Mutating a Minibinder Against a Halobacillus Panacea Domain Protein

The target is the antitoxin SocA-like Panacea domain-containing protein from Halobacillus.

Target sequence, possibly a single domain: MLKRDVLNKILLLHIMETSSKKNIKGSTRLQKMVFASESQARKKGTNAFNYDFIRWYYGPYSEELSSDIEVLISKGLIKRDNQNNYTLTPSGKGTLEKAKKILPKVADLDVLQNIVDDYSEKKLKVLLKEVYNDYNVTSYNMGEVIEPLKYSEASESPNV

Starting binder sequence: DLLDDDELSEDESEYDKEFKEFIKEFAKFISKDEDEVIEKDRKIRKKYFAKFRKFAKKKGLSPDEWMWYVAEYLDDDIDPEDEWDADEDEQ

A model of the two together, with the target as the first chain:
Amino acid sequence: MLKRDVLNKILLLHIMETSSKKNIKGSTRLQKMVFASESQARKKGTNAFNYDFIRWYYGPYSEELSSDIEVLISKGLIKRDNQNNYTLTPSGKGTLEKAKKILPKVADLDVLQNIVDDYSEKKLKVLLKEVYNDYNVTSYNMGEVIEPLKYSEASESPNV
Amino acid sequence: DLLDDDELSEDESEYDKEFKEFIKEFAKFISKDEDEVIEKDRKIRKKYFAKFRKFAKKKGLSPDEWMWYVAEYLDDDIDPEDEWDADEDEQ
Repeated sequence: MLKRDVLNKILLLHIMETSSKKNIKGSTRLQKMVFASESQARKKGTNAFNYDFIRWYYGPYSEELSSDIEVLISKGLIKRDNQNNYTLTPSGKGTLEKAKKILPKVADLDVLQNIVDDYSEKKLKVLLKEVYNDYNVTSYNMGEVIEPLKYSEASESPNV
Repeated sequence: DLLDDDELSEDESEYDKEFKEFIKEFAKFISKDEDEVIEKDRKIRKKYFAKFRKFAKKKGLSPDEWMWYVAEYLDDDIDPEDEWDADEDEQ
């Protein structure tokens, strides 16, 4: 229904508004929040973010997510301060408000909130170690797509 | 769940109309000049990854080793992915 690229951007606005201090501290934290939200929603069979993540230098990483953040900044919907904290602008809040009624119908906002609450203030060292452990990042080669299919491996039949 | 089709249909119709208008306007707003922003971001990322690859080779670090190497440099105020956020292009 809603195109995934549009929903992804609206959900980025949502997590910035719902983080505990209404900011997200740095790009690594942002990438891991989105990755974990997407992974946990897929594990539940519900919808959230829909990016492709690869194993990269600091764990799961999506190039499209990086670009979406820059697009949202360029459109004045979010801002990044000189310490790389991401926050919603007044325009971003106005945009999110227009999507407010629809979001619960198209995304699992409870999964998003659980991850945001868990990751918002965690020390980055701890966050990275937990992500590597919880999602078996080292089982992938560098540049390999980290597939949500690890959480839906039942679809792999032995003798298809 | 079909007891009051007219009433449910009317509510959903108005909701669908507002939603479709919002999505159309938002997608149009976002798509203007989007390709230029994406291309700039990709160029910055490509340069950074080339630098990092050379650094890792110079240090003799495997992928698993450099994650731990990077973790030793992290503190609460510094995010390693934001080190590229030296958006300080030569202006």

All structures here are predicted, and every verdict on binding is computed from them rather than measured.

1. The F19E, R45S, F52A, D75T variant is predicted to bind far worse than the starting design, which is retained. Originally, F19 rests against target L2 and I102, R45 hydrogen-bonds to target Y61 and S66, and F52 meets target Y57, while D75 has no steady partner. Losing nonpolar surface and hydrogen bonds together may be costly, but the variant cannot be placed reliably.

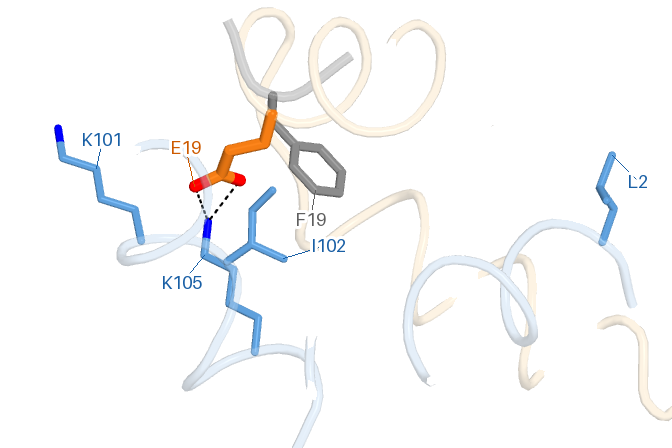
F19E beside target L2, K101, I102 and K105, with the old side chain gray, the new one orange and target residues blue. Dashes in these pictures mark polar contacts in a single prediction; the text counts only contacts that most of the models share.

2. The binder with F29E, E34M, F49H and F52A is expected to underperform the start by a wide margin, and its position is unresolved. The mutations replace rings lying against target K75 and L77 and the target's aromatic W56, Y57 and Y61. They also remove the salt bridge from E34 to target K9. Any of these changes could contribute.

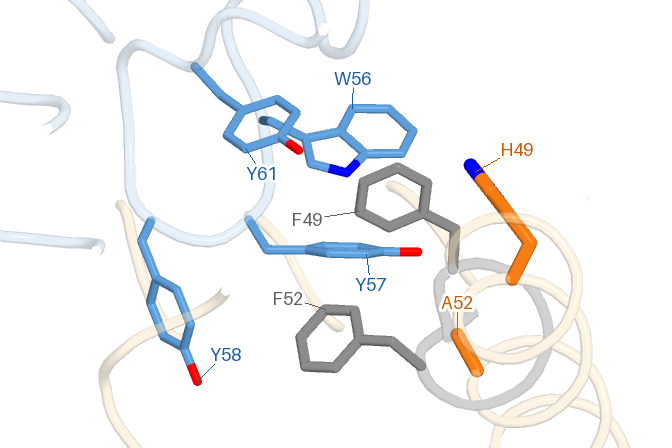
F49H and F52A with target W56, Y57, Y58 and Y61.

3. For the binder carrying R53H, modelled association is on par with the start. The arginine only grazes target Y57, whereas the histidine hydrogen-bonds to it. The new bond brings no evident benefit, and the starting design stays.

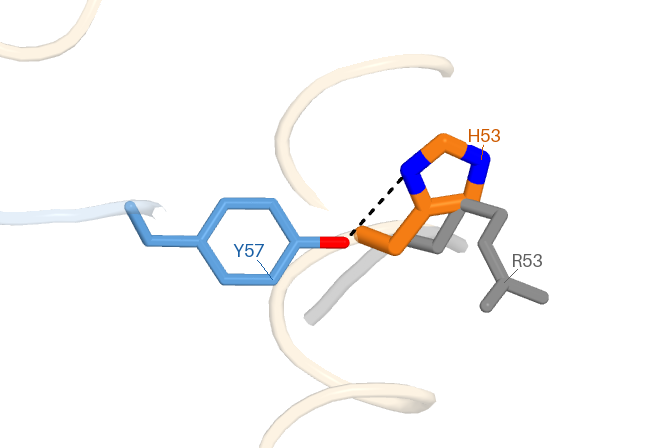
R53H beside target Y57.

4. If E7D is introduced, the computed verdict is essentially no change, and the mutation is set aside. Neither acid makes steady contact from this site in the binder's first helix. Elsewhere, binder R45 gains a salt bridge to target E63, to little apparent effect.

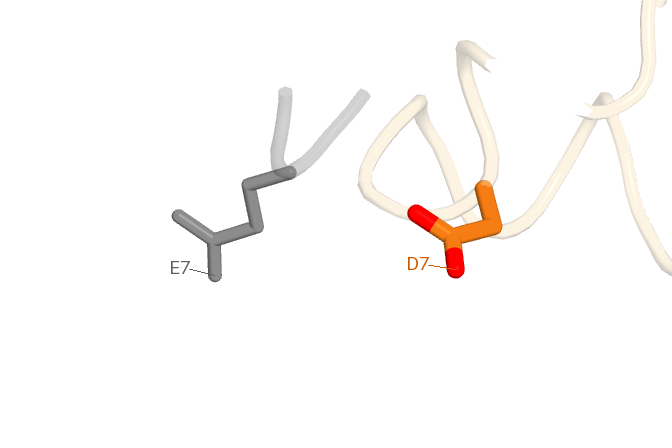
E7D, with the old binder overlaid on the new pose and no target residue near enough to draw.

5. The S13D, E14G, R53H, W66F variant binds better in the prediction and becomes the best design so far. In the fourth helix, F66 reaches target Y57 and Y58, where tryptophan meets only Y57. Binder D13 brushes target K105, G14 has no steady partner, and H53 grazes target Y57. The smaller ring may fit the tyrosines better, although its effect is not isolated.

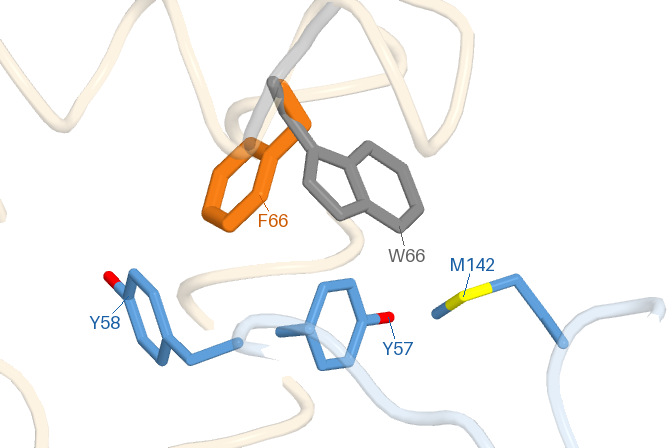
W66F with target Y57, Y58 and M142.

6. The binder with F22I, F26W, I30W and E83T is predicted to fall far short of the best design so far, and has no dependable placement. Beforehand, F22, F26 and I30 line the second helix against a target surface including V6, I10, V71, L77 and A99, while E83 hydrogen-bonds to target N84. Bulky tryptophans may overfill a closely fitted surface.

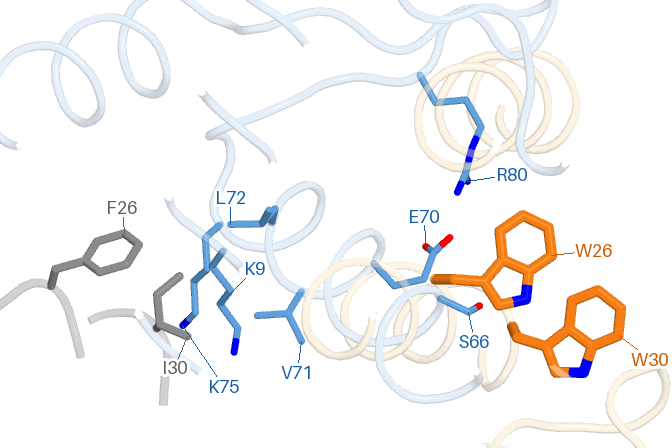
F26W and I30W overlaid on the earlier pose, with target residues including K9, V71, L72 and K75.

7. With L8Q, F26Y, F66L and P80A, computed association is strongly disfavored relative to the best design so far. L8 scarcely reaches target M1, but F26 sits among target V6, I10 and L77, and F66 and P80 both touch target Y58. Burying a hydroxyl or removing rings could hurt, though no trustworthy complex emerges to distinguish these explanations.

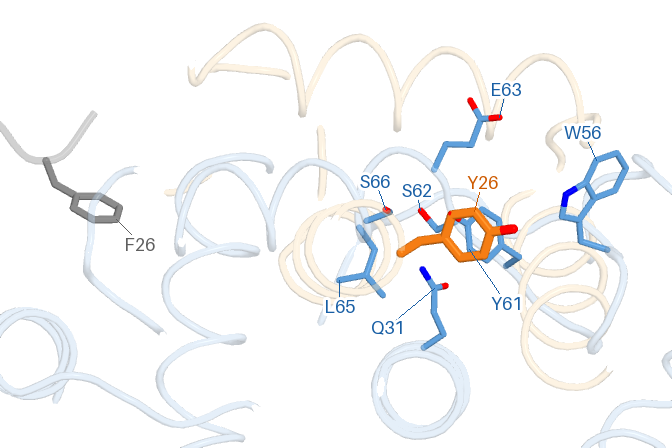
F26Y overlaid on the earlier pose, with target residues including Q31, W56, Y61 and L65.

8. If D41R is introduced, the predicted verdict is severe impairment. In the third helix, D41 hydrogen-bonds to target S66 and S67 despite the like charge of target E70 nearby. Arginine gains a salt bridge to E70 but gives up those bonds and approaches target R80. Binder E34 also loses its bridge to target K9. The long, positive side chain seems to disturb more than its new pairing repays.

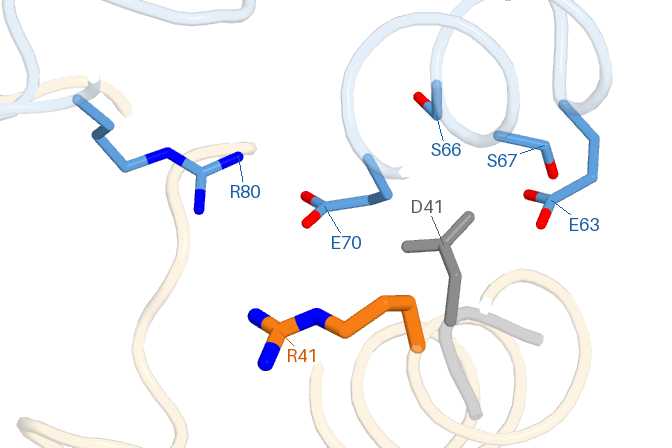
D41R with target E63, S66, S67, E70 and R80.

9. The F29A, E34M, D41A, W84Y variant is expected to bind far worse than the best design so far. It lacks the ring against target K75 and L77, the charge paired with target K9, and the carboxylate bonded to target S66 and S67. The replaced W84 only skims target Y58. With the new arrangement uncertain, the loss cannot be apportioned.

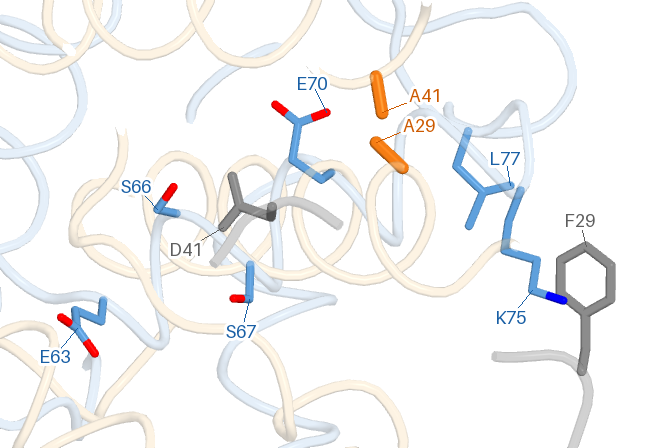
D41A and F29A overlaid on the earlier pose, with target residues including S66, S67, K75 and L77.

10. The binder with F19K, E34Y, V70Y and D82V greatly underperforms the best design so far in the model, finding no convincing position. The acid paired with target K9 is again removed, as is the D82 side chain bonded to target S27. Lysine may be unwelcome near target K101 and K105, and tyrosine may crowd target Y58, which V70 touches.

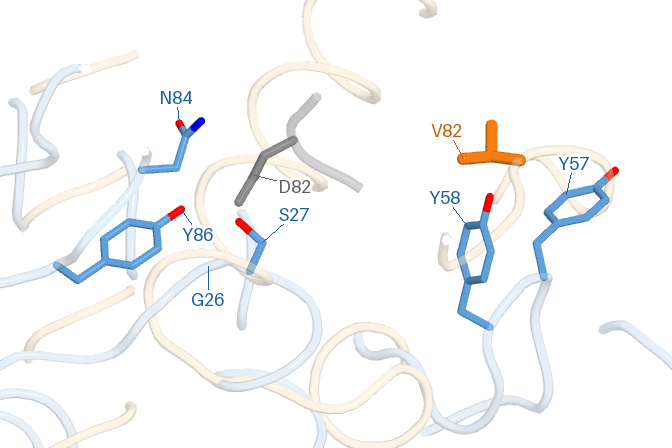
D82V overlaid on the earlier pose, with target residues including G26, S27, Y58 and N84.

11. For the binder carrying G14D, D41A, F52A and D82G, predicted association is level with the best design so far, which stays. D14 has no steady partner, A41 loses the bonds to target S66 and S67, A52 keeps target Y57 but not Y58, and G82 merely brushes target S27. New contacts from binder Y48 and F49 to target Y58 may compensate. This tolerance of alanine suggests that round 8 reflects arginine's bulk or charge more than lost hydrogen bonds.

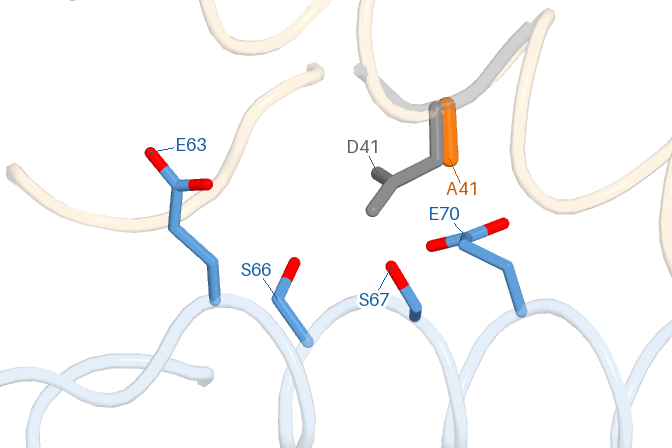
D41A with target E63, S66, S67 and E70.

12. If F19D, F49Y, D79Q and W84V are introduced, computed binding is about unchanged, and none is kept. D19 retains target I102, Y49 retains target W56 and Y57, and Q79 still hydrogen-bonds to target T28, while V84 has no steady contact. Each touches less than its predecessor, but gains elsewhere, including a salt bridge from binder D16 to target K101, may offset that.

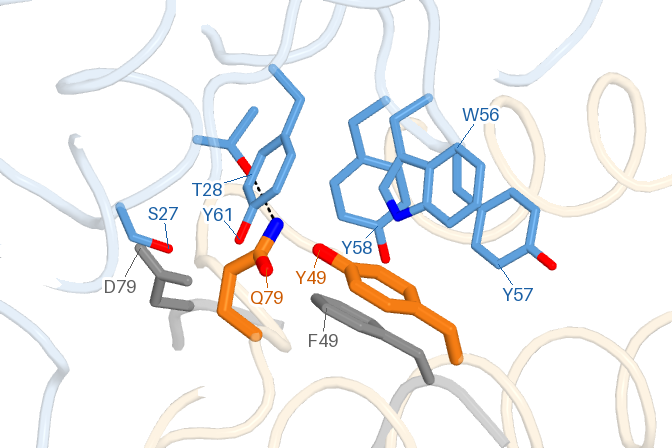
D79Q and F49Y, with the old binder overlaid on the new pose, near target S27, T28, W56, Y57, Y58 and Y61.

13. The Y15F, F19H, A27V, R45E variant is predicted to bind far worse than the best design so far, and its docking is uncertain. Previously, Y15 and F19 touch target I102, A27 grazes target V6, and R45 hydrogen-bonds to target S66. Glutamate at position 45 may be repelled by target E63, though the other mutations could matter as much.

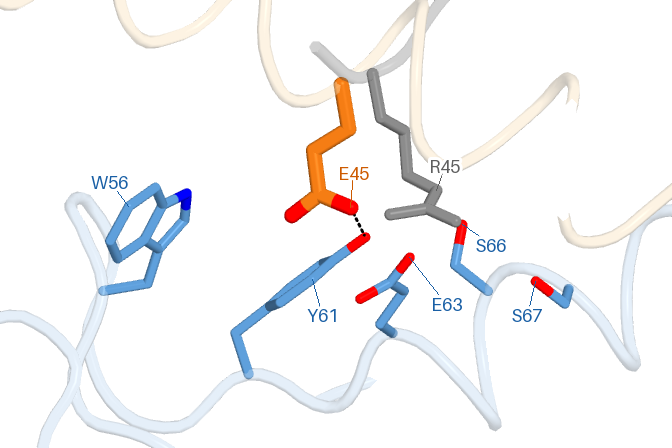
R45E with target W56, Y61, E63, S66 and S67.

14. The binder with F19Q is predicted to outbind the best design so far and replaces it. Glutamine gives up the ring's contacts with target L2 and A99, keeps I102, and hydrogen-bonds to target K105. The backbone of binder G14 also bonds to that lysine, and binder I23 reaches target I102. A neutral amide appears well suited to this boundary between nonpolar and charged surface.

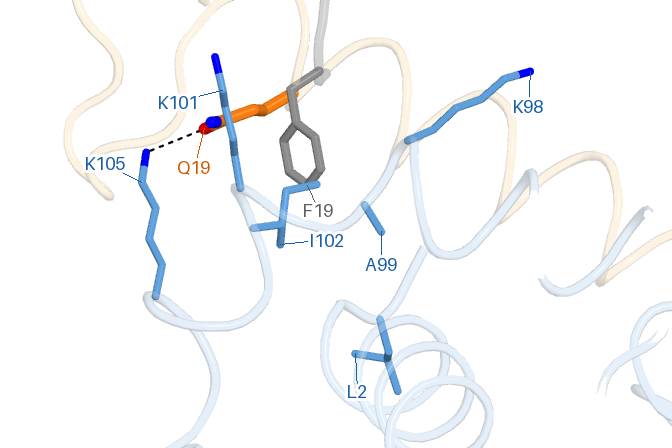
F19Q with target L2, K98, A99, K101, I102 and K105.

15. For the binder carrying D76F, modelled association is heavily disfavored relative to the best design so far. The loop aspartate forms a salt bridge with target K123, whereas phenylalanine finds no steady partner. The binder shifts, and its D41 loses bonds to target S66 and the S67 backbone. The charge pair may therefore help hold the wider interface in register.

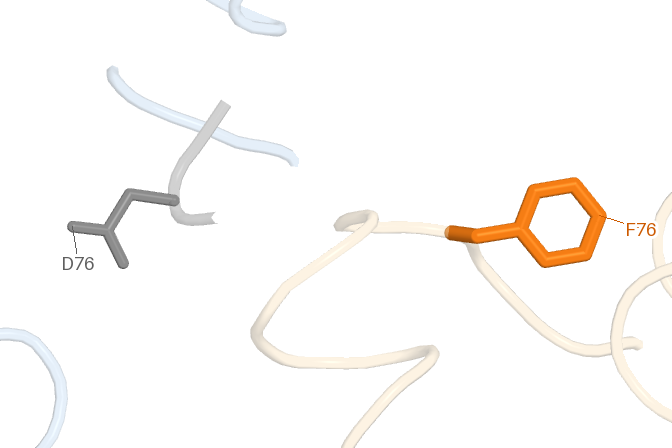
D76F, with the old binder overlaid on the new pose and no target residue close enough to show.

16. If D1S, E7D, I23L and L74A are introduced, the predicted verdict is improvement, and all are carried forward. S1 and D7 make no steady contact. L23 adds target L2 while keeping I102, and position 74 trades a backbone hydrogen bond to target K125 for contact with target L124. Elsewhere, the backbone of binder P63 bonds to target R55. Better nonpolar fit at 23 or 74 is plausible, but neither is tested alone.

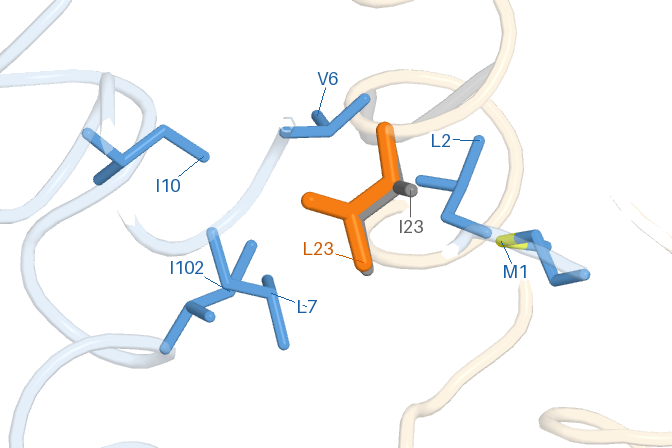
I23L with target M1, L2, V6, L7, I10 and I102.

17. The F26Y, V37I, P63R, F66M variant is expected to bind far worse than the best design so far and is dropped. Y26 loses target K9 and L77, M66 loses target Y57, and R63 touches that tyrosine but lacks the backbone bond to target R55. I37 keeps valine's partners. As in round 7, F26Y accompanies loss of the ring at 66, so their effects cannot be separated.

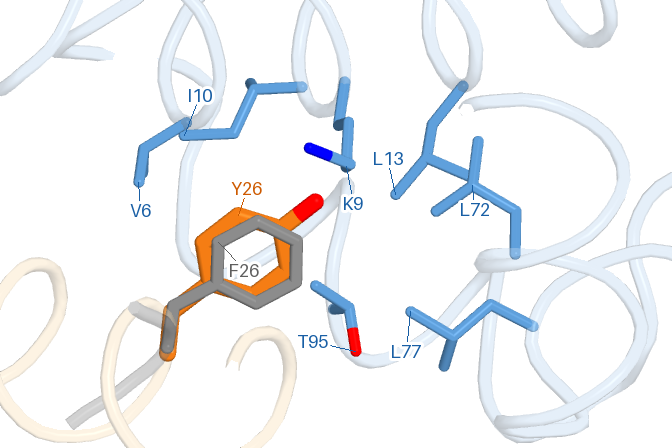
F26Y with target V6, K9, I10, L13, L72, L77 and T95.

The best design overall comes from round 16 and is predicted to bind far better than the start, with a confidently modelled interface. It carries D1S, E7D, S13D, E14G, F19Q, I23L, R53H, W66F and L74A.

Final sequence: SLLDDDDLSEDEDGYDKEQKEFLKEFAKFISKDEDEVIEKDRKIRKKYFAKFHKFAKKKGLSPDEFMWYVAEYADDDIDPEDEWDADEDEQ

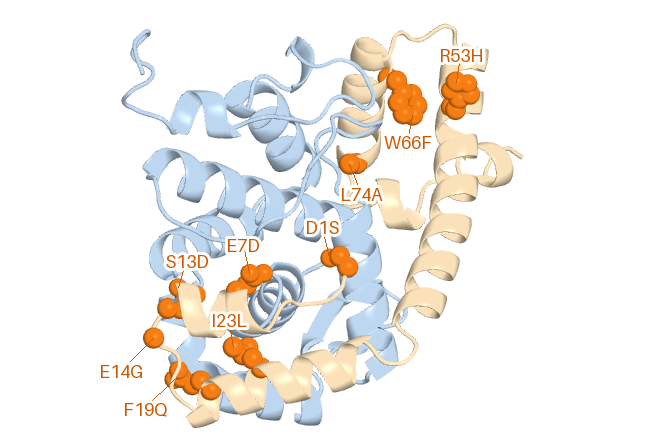
The final complex, with the target pale blue, the binder pale orange and side chains that differ from the start as orange spheres.

The predictions favor a nonpolar second helix, with binder F22, L23, F26, F29 and I30 covering the target surface around L2, V6, I10, L77 and I102. At its edge, they prefer glutamine to phenylalanine at 19, beside target K105. A separate patch around target W56, Y57, Y58 and Y61 appears to suit rings at binder 49 and 66, while the ring at 52 can be spared in at least one combination.

Around these patches, the favored designs pair binder E34 with target K9 and binder R45 with target S66, keep aspartate at 76, and offer polar side chains at 79 and 82 to target S27 and T28, where some change is tolerated. The clearest things to avoid are arginine at 41 and phenylalanine at 76, each sharply unfavorable alone in the predictions. Enlarging 26 or 30, removing the rings at 29 or 66, and removing the original charges at 34 or 45 also look risky, although that evidence comes only from combined mutations.